# Shaping an antibody against a Facklamia SLAP domain-containing protein

The target was a SLAP domain-containing protein from Facklamia, possibly just one domain of it, and the binder was an antibody Fv.

Target sequence: MALQLVSKRLNIKEPNDPAASFVIERLLVPDAIEQISFAFIPYQEAYVIDSFIVYDSNYNVRVDIQNICGSRKIILSRDKLASSTGTRVGPIPAGEWIVVFKLALPKPNWEWLIEYEVQAQPLITSQMSQ

Starting design: VH: DVQLQESGPSLVKPSQTLSLTCSVTGDSITNNDLSWIRKFPGNRLEYMGYVKYSGDTYYNPSLKSRISITRDTSKNQYYLDLNSVTTEDTATYYCANNNKGYWGQGTLVTVSA VL: DIVLTQSPATLSVTPGNSVSLSCRASQSIGFPLHWYQQKSHESPRLLIKFAFLQVSGIPSRFSGSGSGTDFTLSINSVETEDFGMYFCQQFGSNPHTFGGGTKLEIK

Folding the sequences together gives this model.
Amino acid sequence: MALQLVSKRLNIKEPNDPAASFVIERLLVPDAIEQISFAFIPYQEAYVIDSFIVYDSNYNVRVDIQNICGSRKIILSRDKLASSTGTRVGPIPAGEWIVVFKLALPKPNWEWLIEYEVQAQPLITSQMSQ
Amino acid sequence: DVQLQESGPSLVKPSQTLSLTCSVTGDSITNNDLSWIRKFPGNRLEYMGYVKYSGDTYYNPSLKSRISITRDTSKNQYYLDLNSVTTEDTATYYCANNNKGYWGQGTLVTVSA
Amino acid sequence: DIVLTQSPATLSVTPGNSVSLSCRASQSIGFPLHWYQQKSHESPRLLIKFAFLQVSGIPSRFSGSGSGTDFTLSINSVETEDFGMYFCQQFGSNPHTFGGGTKLEIK
């Protein structure tokens, strides 16, 4: 049973402020999580996510992926075999995580709509005892 | 409520080892990183190093092999050892989970003959 | 090491006015930059994390902006309790480093 931590649409406009092309999201991760999945789907034509970085609740980098094109799902798991390339496998600490990404905006006055979802899969008690 | 408190000597002689303890209440240190940060006279801050919740450490190269950061999870404490001190090590020493905004009150350590 | 240069070194302001404090990195660090306030005989107080993110319990008059090499802390309508030292700190590269500080004082 997966927990939905984030489900939102982001509207990103060409910035007068360079920081407006970055999205910084706070993510509250509960205790006893086996894996977290990050999904985003652009509504518009192909774009590149220049940077996608996720910091855990102690600000250790757990995801560091560059130059993502199109729709993408990224899985960070305690299990190496379940984890996507560009993730750092290990424990999933509870608390406030930080998600950072930048969209490459190829034209002036662009406006982006992107669907962003984060889901967490809880630990199963018998797996924790191992 | 998470609290951090530094303890240790306020006066250390040159060439000796400065040893400080950071006692933590209100949370387990196994869930948290901890940094040692010092403030020199004249308001300059230096990041000395950290220990991660995993137990992994990082030390500022400026301190070379003089620094050691350790912890005892059963006592919920962190420790700083700084070897071969000189008068230039006189500073206020903080233990902090600075990314979460938790700081000890700081302890002034004077290195003097 | 990444050098953080804060300017001005001292900023005198009349309460009620707004100010901006600058932090410039010697090379690009992206977003991993914190802003701290430190009053005399107190520990640093975290104001802004990741260049932009407000810390719970910090007044909304404090805001951060910038990325890469140029970062700004803005204080809208300065209050008398805001006087003291302000430091930026980067954690994008080891060793983590602090700026030299800006002293905010009453005009």
């Amino acid at each position: 049973m997966a927990l939905q931590l984030v489900s939102k649409r982001l509207n990103i406009k060409e910035p007068n402020d360079p920081a407006a092309s970055f999205v910084i999201e706070r993510l509250l991760v509960p205790d006893a999580i086996e894996q977290i999945s990050f999904a985003f789907i652009p509504y518009q034509e192909a774009y590149v996510i220049d940077s996608f970085i996720v910091y855990d609740s102690n600000y250790n980098v757990r995801v560091d992926i560059q130059n993502i094109c199109g729709s993408r799902k990224i899985i960070l798991s305690r299990d190496k075999l379940a984890s996507s390339t560009g993730t750092r496998v290990g424990p999933i600490p509870a608390g406030e995580w930080i998600v950072v990404f930048k969209l490459a905006l190829p034209k002036p006055n662009w406006e982006w709509l992107i669907e962003y979802e984060v889901q967490a899969q809880p630990l199963i008690t018998s797996q924790m005892s191992q | 409520d998470v609290q951090l408190q530094e303890s240790g000597p306020s006066l250390v002689k040159p060439s000796q080892t400065l040893s400080l303890t950071c006692s933590v209440t209100g949370d387990s240190i196994t869930n948290n990183d901890l940094s040692w940060i010092r403030k020199f006279p004249g308001n300059r801050l230096e990041y000395m190093g950290y220990v991660k919740y995993s137990g992994d450490t990082y030390y500022n190269p400026s301190l070379k092999s003089r620094i050691s950061i350790t912890r005892d999870t059963s006592k919920n404490q962190y420790y700083l050892d700084l070897n071969s001190v000189t008068t230039e090590d006189t500073a206020t020493y903080y233990c902090a989970n600075n990314n979460k905004g938790y700081w000890g009150q700081g302890t002034l350590v004077t290195v003097s003959a | 090491d990444i050098v953080l240069t804060q300017s001005p070194a001292t900023l005198s302001v009349t309460p009620g006015n707004s100010v901006s404090l600058s932090c410039r990195a010697s090379q690009s660090i992206g977003f991993p930059l914190h802003w701290y306030q430190q009053k005399s005989h107190e520990s640093p107080r975290l104001l802004i994390k990741f260049a932009f993110l407000q810390v719970s319990g910090i007044p909304s008059r404090f805001s951060g902006s910038g990325s890469g090499t140029d970062f700004t802390l803005s204080i809208n309508s300065v209050e008398t309790e805001d006087f003291g030292m302000y430091f930026c700190q980067q954690f994008g590269s080891n060793p983590h480093t602090f700026g030299g500080g800006t002293k905010l004082e009453i005009k």

Residues are numbered sequentially along each chain. All structures and outcomes here were computed, and none was measured in an experiment.

At the start, light-chain Phe31, Phe50, Phe52 and Leu53 lay across the target's strands, covering Phe22, Ile24, Tyr55, Ile98 and Val100. Light-chain Lys49 formed a salt bridge with the target's Glu96 and a hydrogen bond with its Tyr59. The heavy chain met the loop carrying that tyrosine, with the backbones of heavy-chain Asn31 and Asp33 bonded to the target's Asn58.

## Round 1: Light-chain 55

Light-chain valine 55, which had no steady target contact, was changed to glutamate. The interface was predicted to bind better, and this became the working design.

The glutamate made no steady contact either, though heavy-chain Lys100 now leaned on the target's Ser57. Any benefit was probably indirect.

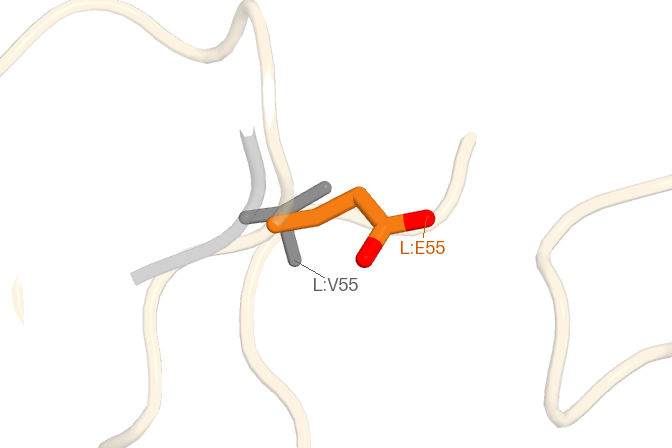
Light-chain valine 55 (gray) to glutamate (orange), with no target residue (blue in close-ups) near enough to draw. These views use one predicted model apiece and draw its polar contacts as dashes; the discussion ignores those that don't recur across predictions.

## Round 2: Heavy-chain 33

Heavy-chain aspartate 33 was changed to arginine. The aspartate had nestled against the target's Asn58 and hydrogen-bonded to Asn60. With this replacement, the binder was expected to hold the target far more loosely, so it was dropped.

No reliable pose emerged. A long, positive side chain may not fit where a short acid met the loop.

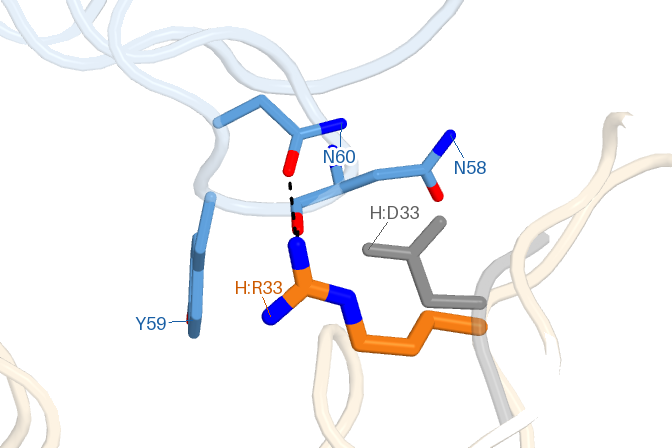
Heavy-chain aspartate 33 to arginine, with the target's Asn58, Tyr59 and Asn60.

## Round 3: Heavy-chain 100

Heavy-chain lysine 100, resting on the target's Ser57, was changed to asparagine. This produced a large loss in predicted binding, and the lysine stayed.

The variant could not be placed with confidence. Reach or charge may have mattered, but that modest contact hardly explains the drop.

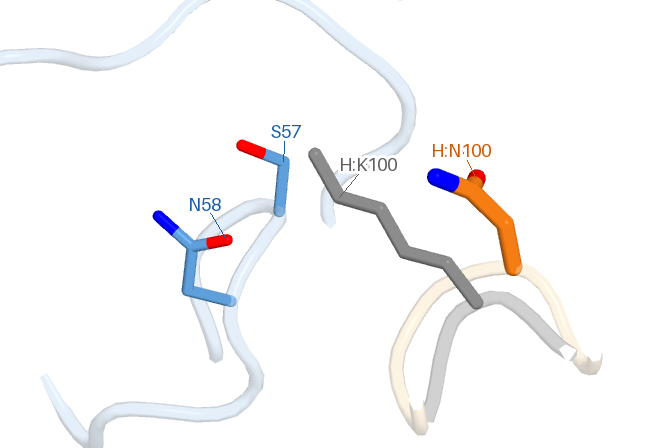
Heavy-chain lysine 100 to asparagine, with the target's Ser57 and Asn58.

## Round 4: Heavy-chain 53, light-chain 31 and 53

This round changed heavy-chain tyrosine 53 to leucine, light-chain phenylalanine 31 to aspartate and light-chain leucine 53 to phenylalanine. On the target, the tyrosine had bonded to Asp56 and Arg62 and touched Asn58, Pro91 and Pro93. The phenylalanine had covered Phe22, Ile24 and Val100, and the leucine Ile24, Arg26 and Ile98.

The variant likely ranked far below the working design and was set aside. Its pose was uncertain. Putting a charge on a hydrophobic patch was a plausible cost, though no replacement was isolated.

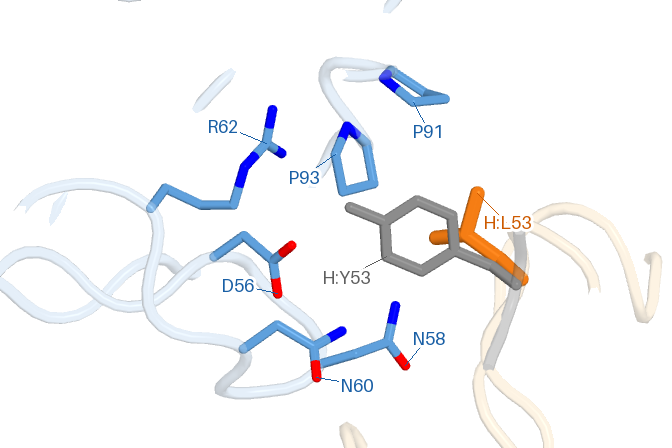
Heavy-chain tyrosine 53 to leucine, laid onto the earlier pose, with target residues including Asp56, Arg62 and Pro91.

## Round 5: Heavy-chain 33 and 53, light-chain 53

Heavy-chain aspartate 33 went to leucine, heavy-chain tyrosine 53 to methionine and light-chain leucine 53 to aspartate. The first two had bonded to the target around Asn58, and the third had touched its Ile24, Arg26 and Ile98. The combination seemed to hurt predicted binding badly and was discarded.

No convincing pose was found. Swapping polar groups for greasy ones, and the reverse, probably mismatched both surfaces.

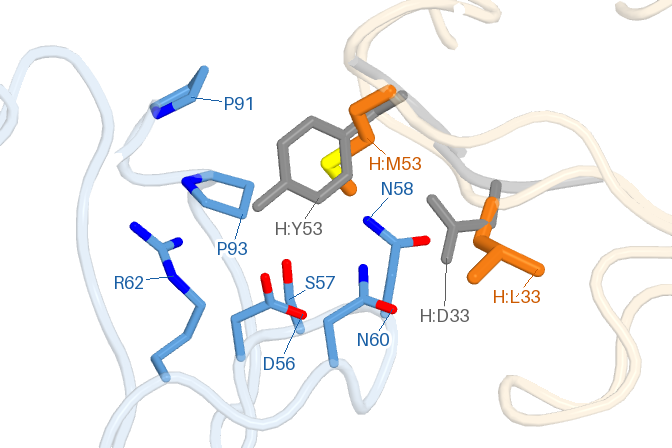
Heavy-chain tyrosine 53 to methionine and aspartate 33 to leucine, laid onto the earlier pose, with target residues including Asp56, Asn58 and Asn60.

## Round 6: Heavy-chain 98

Heavy-chain asparagine 98, with no steady target contact, was changed to lysine. The modelled interface bound better, and the lysine joined the working design.

It hydrogen-bonded to the target's Asn60 and the backbone of Asn58, probably because its length let it reach the loop. The light-chain rings also shifted: Phe50 took over the target's Ile24 from Phe31 and Phe52, and Phe52 met the target's Phe22.

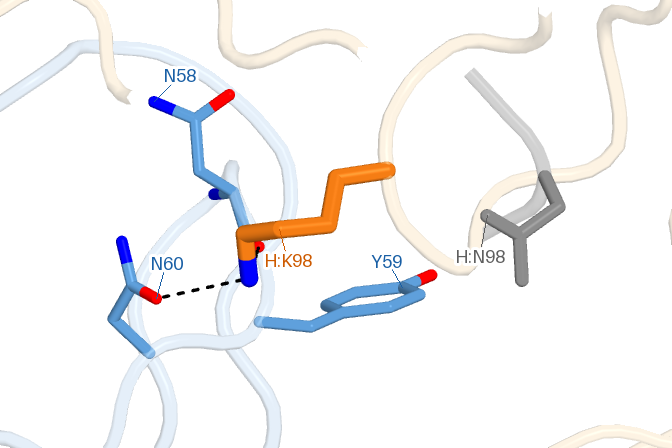
Heavy-chain asparagine 98 to lysine, with the previous binder laid onto the new pose beside the target's Asn58, Tyr59 and Asn60.

## Round 7: Heavy-chain 33, 57 and 98

In the heavy chain, aspartate 33 went to serine, threonine 57 to isoleucine and lysine 98 back to asparagine. The aspartate and lysine had both bonded to the target's Asn58 and Asn60, while the threonine had no steady contact. The binder was predicted to hold far more loosely, so the working design stood.

The pose became unreliable, perhaps because both partners of the target's Asn60 changed at once.

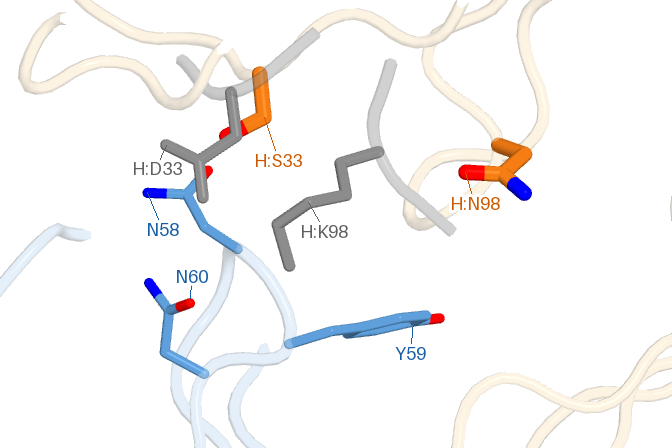
Heavy-chain aspartate 33 to serine and lysine 98 to asparagine, with the target's Asn58, Tyr59 and Asn60.

## Round 8: Light-chain 54

Light-chain glutamine 54, whose backbone bonded to the target's Arg26, was changed to threonine. This produced essentially no change in predicted binding, and the glutamine was retained.

Threonine made the same bond, as one might expect of a contact that does not use the side chain.

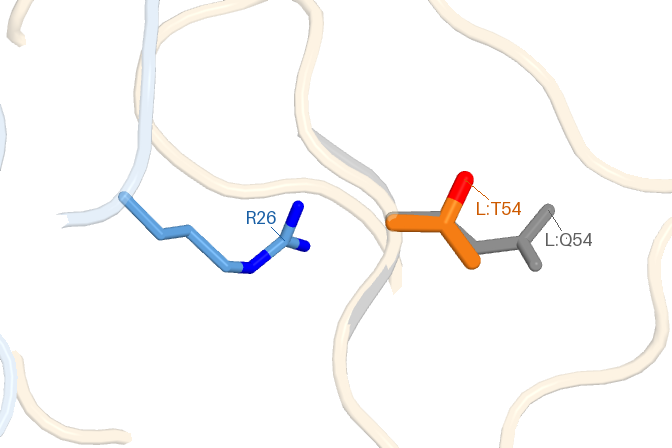
Light-chain glutamine 54 to threonine, with the target's Arg26.

## Round 9: Heavy-chain 53, light-chain 32 and 50

Heavy-chain tyrosine 53 went to phenylalanine, light-chain proline 32 to threonine and light-chain phenylalanine 50 to glycine. On the target, the tyrosine now rested on Pro91, the proline grazed Tyr55, and the phenylalanine spanned Ile24, Tyr55, Tyr59 and Ile98.

The variant likely ranked well below the working design, by a wide margin, and was dropped. It had no dependable pose. Removing the central ring was the chief suspect, though this round could not separate the replacements.

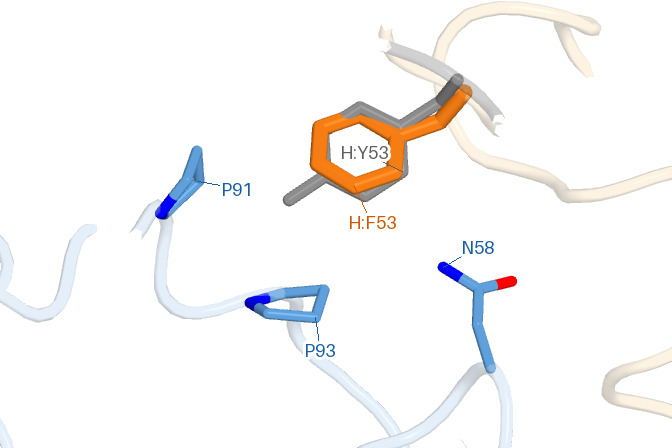
Heavy-chain tyrosine 53 to phenylalanine, laid onto the earlier pose, with the target's Asn58, Pro91 and Pro93.

## Round 10: Heavy-chain 34, 53 and 99

In the heavy chain, leucine 34 went to tyrosine, tyrosine 53 to serine and asparagine 99 to serine. The leucine had no steady contact, the tyrosine lay on the target's Pro91, and the asparagine brushed its Tyr59. Together they seemed to hurt predicted binding severely, and none was kept.

Heavy-chain Ser99 bonded to the target's Ser57 backbone and touched Asn58 and Tyr59, but heavy-chain Ser53 only skimmed Asn58 and Tyr34 made no steady contact. Heavy-chain Lys100 lost its hold on the target's Ser57 and Tyr59, and light-chain Lys49 its bond to Tyr59. These losses may have outweighed the gains.

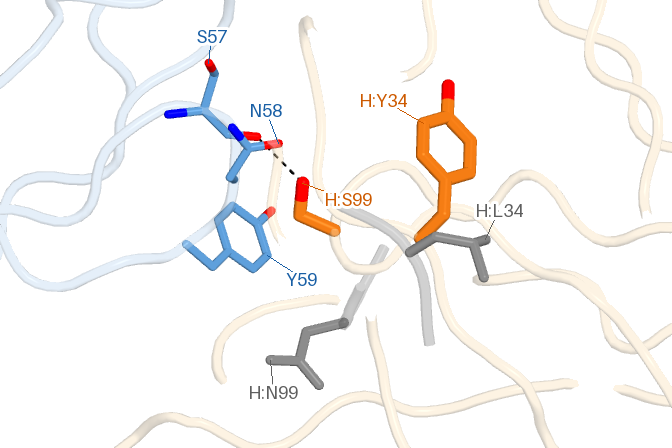
Heavy-chain asparagine 99 to serine and leucine 34 to tyrosine, with the target's Ser57, Asn58 and Tyr59.

## Round 11: Heavy-chain 101, light-chain 30 and 32

Heavy-chain glycine 101 went to lysine, light-chain glycine 30 to aspartate and light-chain proline 32 to arginine. Neither glycine had a steady contact, and the proline just reached the target's Tyr55. The interface was computed to bind better, and all three entered the working design.

Light-chain Arg32 hydrogen-bonded to the target's Tyr55 and light-chain Asp30 lay against its Phe22, while heavy-chain Lys101 made no steady contact. Heavy-chain Asn99 took over from Lys100 at the target's Ser57 and Tyr59. Light-chain Phe31 regained the target's Ile24, and light-chain Phe52 left its Phe22. Fuller coverage of the strands may have helped, but the credit cannot be divided.

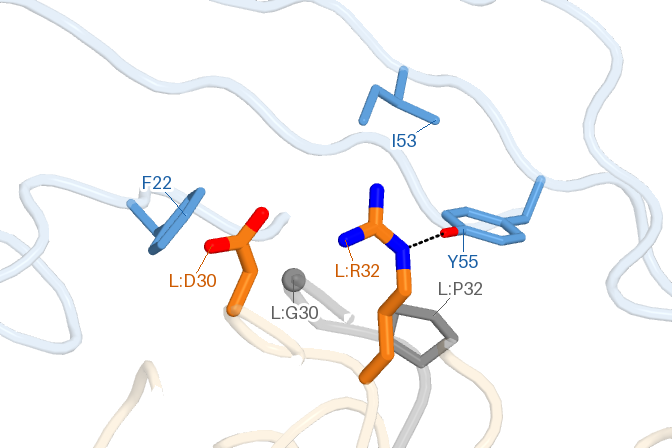
Light-chain proline 32 to arginine and glycine 30 to aspartate, with the target's Phe22, Ile53 and Tyr55.

## Round 12: Heavy-chain 32, light-chain 50 and 91

Heavy-chain asparagine 32 went to glycine, and light-chain phenylalanines 50 and 91 both to leucine. The asparagine had grazed the target's Asn58. Both rings had touched the target's Tyr55, with light-chain Phe50 also covering Ile24, Tyr59 and Ile98. The binder was expected to hold far more loosely, and the changes were discarded.

The glycine still grazed the target's Asn58, but light-chain Leu50 kept only Tyr55 and Ile98, and Leu91 merely brushed Tyr59. Heavy-chain Asp33 and light-chain Phe31 and Lys49 also lost contacts. Leucine, though hydrophobic, may have lacked the breadth of a ring.

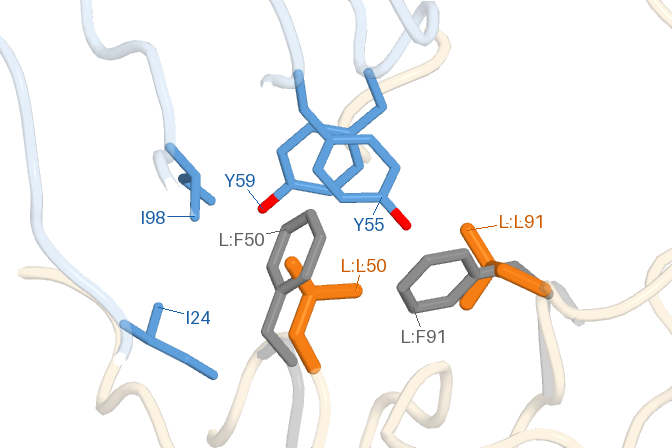
Light-chain phenylalanines 50 and 91 to leucine, with the target's Ile24, Tyr55, Tyr59 and Ile98.

## Round 13: Heavy-chain 32, light-chain 53 and 91

Heavy-chain asparagine 32 went to aspartate, light-chain leucine 53 to asparagine and light-chain phenylalanine 91 to tyrosine. On the target, these had respectively skimmed Asn58, covered Ile24, Arg26 and Ile98, and touched Tyr55. The set produced a large loss in modelled binding and was not adopted.

No trustworthy pose remained. A polar amide facing the target's isoleucines was one possible cause.

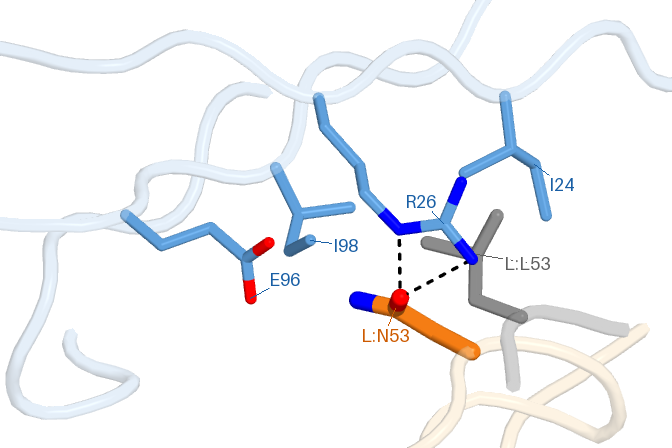
Light-chain leucine 53 to asparagine, with the target's Ile24, Arg26, Glu96 and Ile98.

## Round 14: Light-chain 50

Light-chain phenylalanine 50, spanning the target's Ile24, Tyr55, Tyr59 and Ile98, was changed to glycine on its own. The variant likely ranked far below the working design, so the ring stayed.

The binder could not be placed reliably. Glycine presumably left a hole amid the hydrophobic contacts, which could also account for round 9.

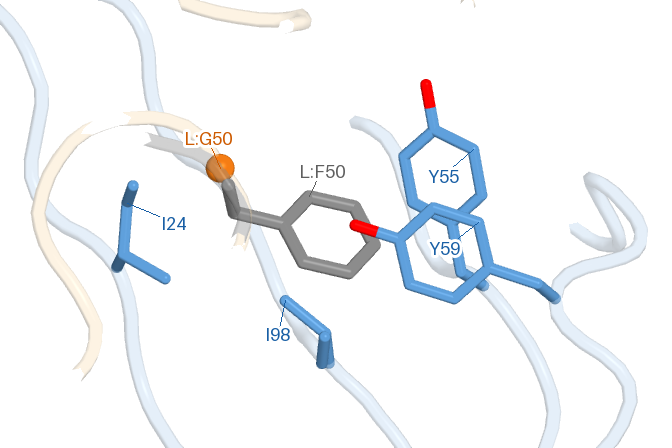
Light-chain phenylalanine 50 to glycine, with the target's Ile24, Tyr55, Tyr59 and Ile98.

## Round 15: Heavy-chain 52

Heavy-chain lysine 52, in glancing contact with the target's Asn60, was changed to serine. This seemed to hurt predicted binding, and the lysine was kept.

Serine made no steady contact, and heavy-chain Lys98 lost its bond to the target's Asn58 backbone. The longer side chain may have helped position its neighbours.

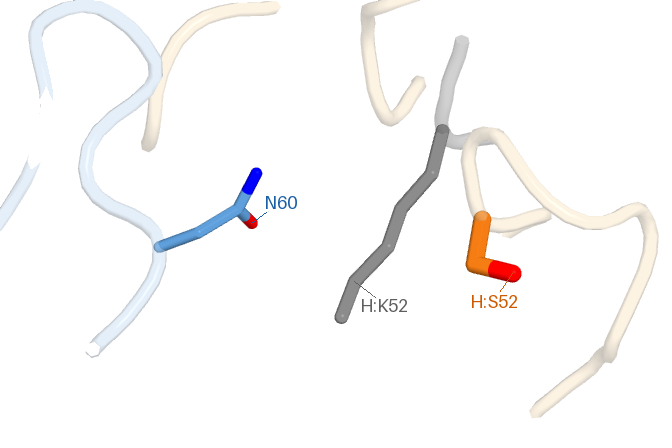
Heavy-chain lysine 52 to serine, with the target's Asn60.

## Round 16: Light-chain 53

Light-chain leucine 53, lying on the target's Ile24, Arg26 and Ile98, was changed to phenylalanine. The interface was predicted to bind worse, and the leucine remained.

The ring kept those contacts and added the target's Glu25. However, heavy-chain Asn31 and Asp33 lost their bonds to the target's Asn58, with Asn31 now meeting its Pro91 and Asp33 forming a salt bridge with its Arg88. The extra bulk may have nudged the heavy chain off the loop.

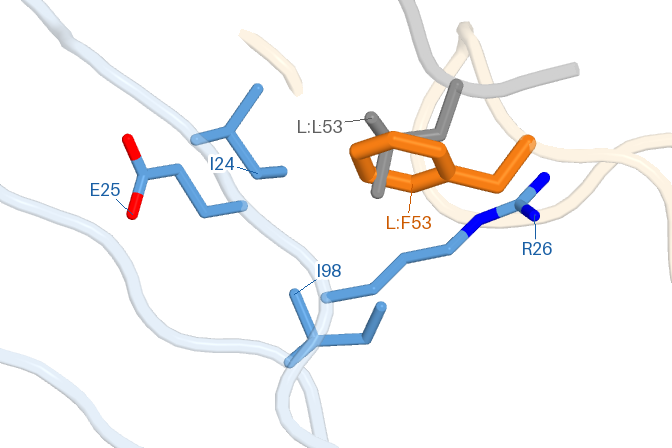
Light-chain leucine 53 to phenylalanine, with the target's Ile24, Glu25, Arg26 and Ile98.

## The final design

The best design came from round 11. It carried heavy-chain Lys98 and Lys101 and light-chain Asp30, Arg32 and Glu55, and was predicted to bind far better than the start, with a confidently modelled interface.

Final design: VH: DVQLQESGPSLVKPSQTLSLTCSVTGDSITNNDLSWIRKFPGNRLEYMGYVKYSGDTYYNPSLKSRISITRDTSKNQYYLDLNSVTTEDTATYYCANKNKKYWGQGTLVTVSA VL: DIVLTQSPATLSVTPGNSVSLSCRASQSIDFRLHWYQQKSHESPRLLIKFAFLQESGIPSRFSGSGSGTDFTLSINSVETEDFGMYFCQQFGSNPHTFGGGTKLEIK

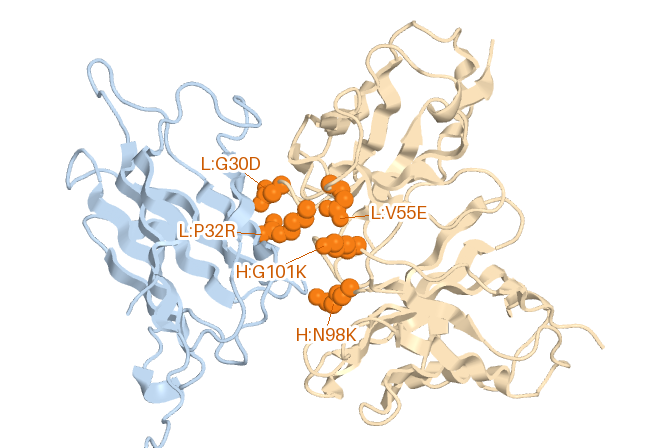
The final complex, with the target pale blue, the binder pale orange and side chains that differ from the start as orange spheres.

## What this target wants

On the target's strands, the predictions favor broad hydrophobic cover: an aromatic ring at light-chain 50 and the compact leucine at light-chain 53. Light-chain Phe31 and Phe91 completed that cover, though neither was tested alone. At its edges, the best model had light-chain Arg32 bonded to the target's Tyr55, and light-chain Lys49 to its Tyr59 and Glu96.

On the target's loop from Ser57 to Asn60, they favor polar partners of suitable length: a short aspartate at heavy-chain 33 and a long lysine at heavy-chain 98, with lysines retained at heavy-chain 52 and 100. Heavy-chain Tyr53 was replaced only in combinations, all of which fared poorly.

The predictions argue against removing the ring at light-chain 50, adding bulk at light-chain 53, placing arginine at heavy-chain 33, or trading the hydrogen bonds to the target's Asn58 for contacts elsewhere.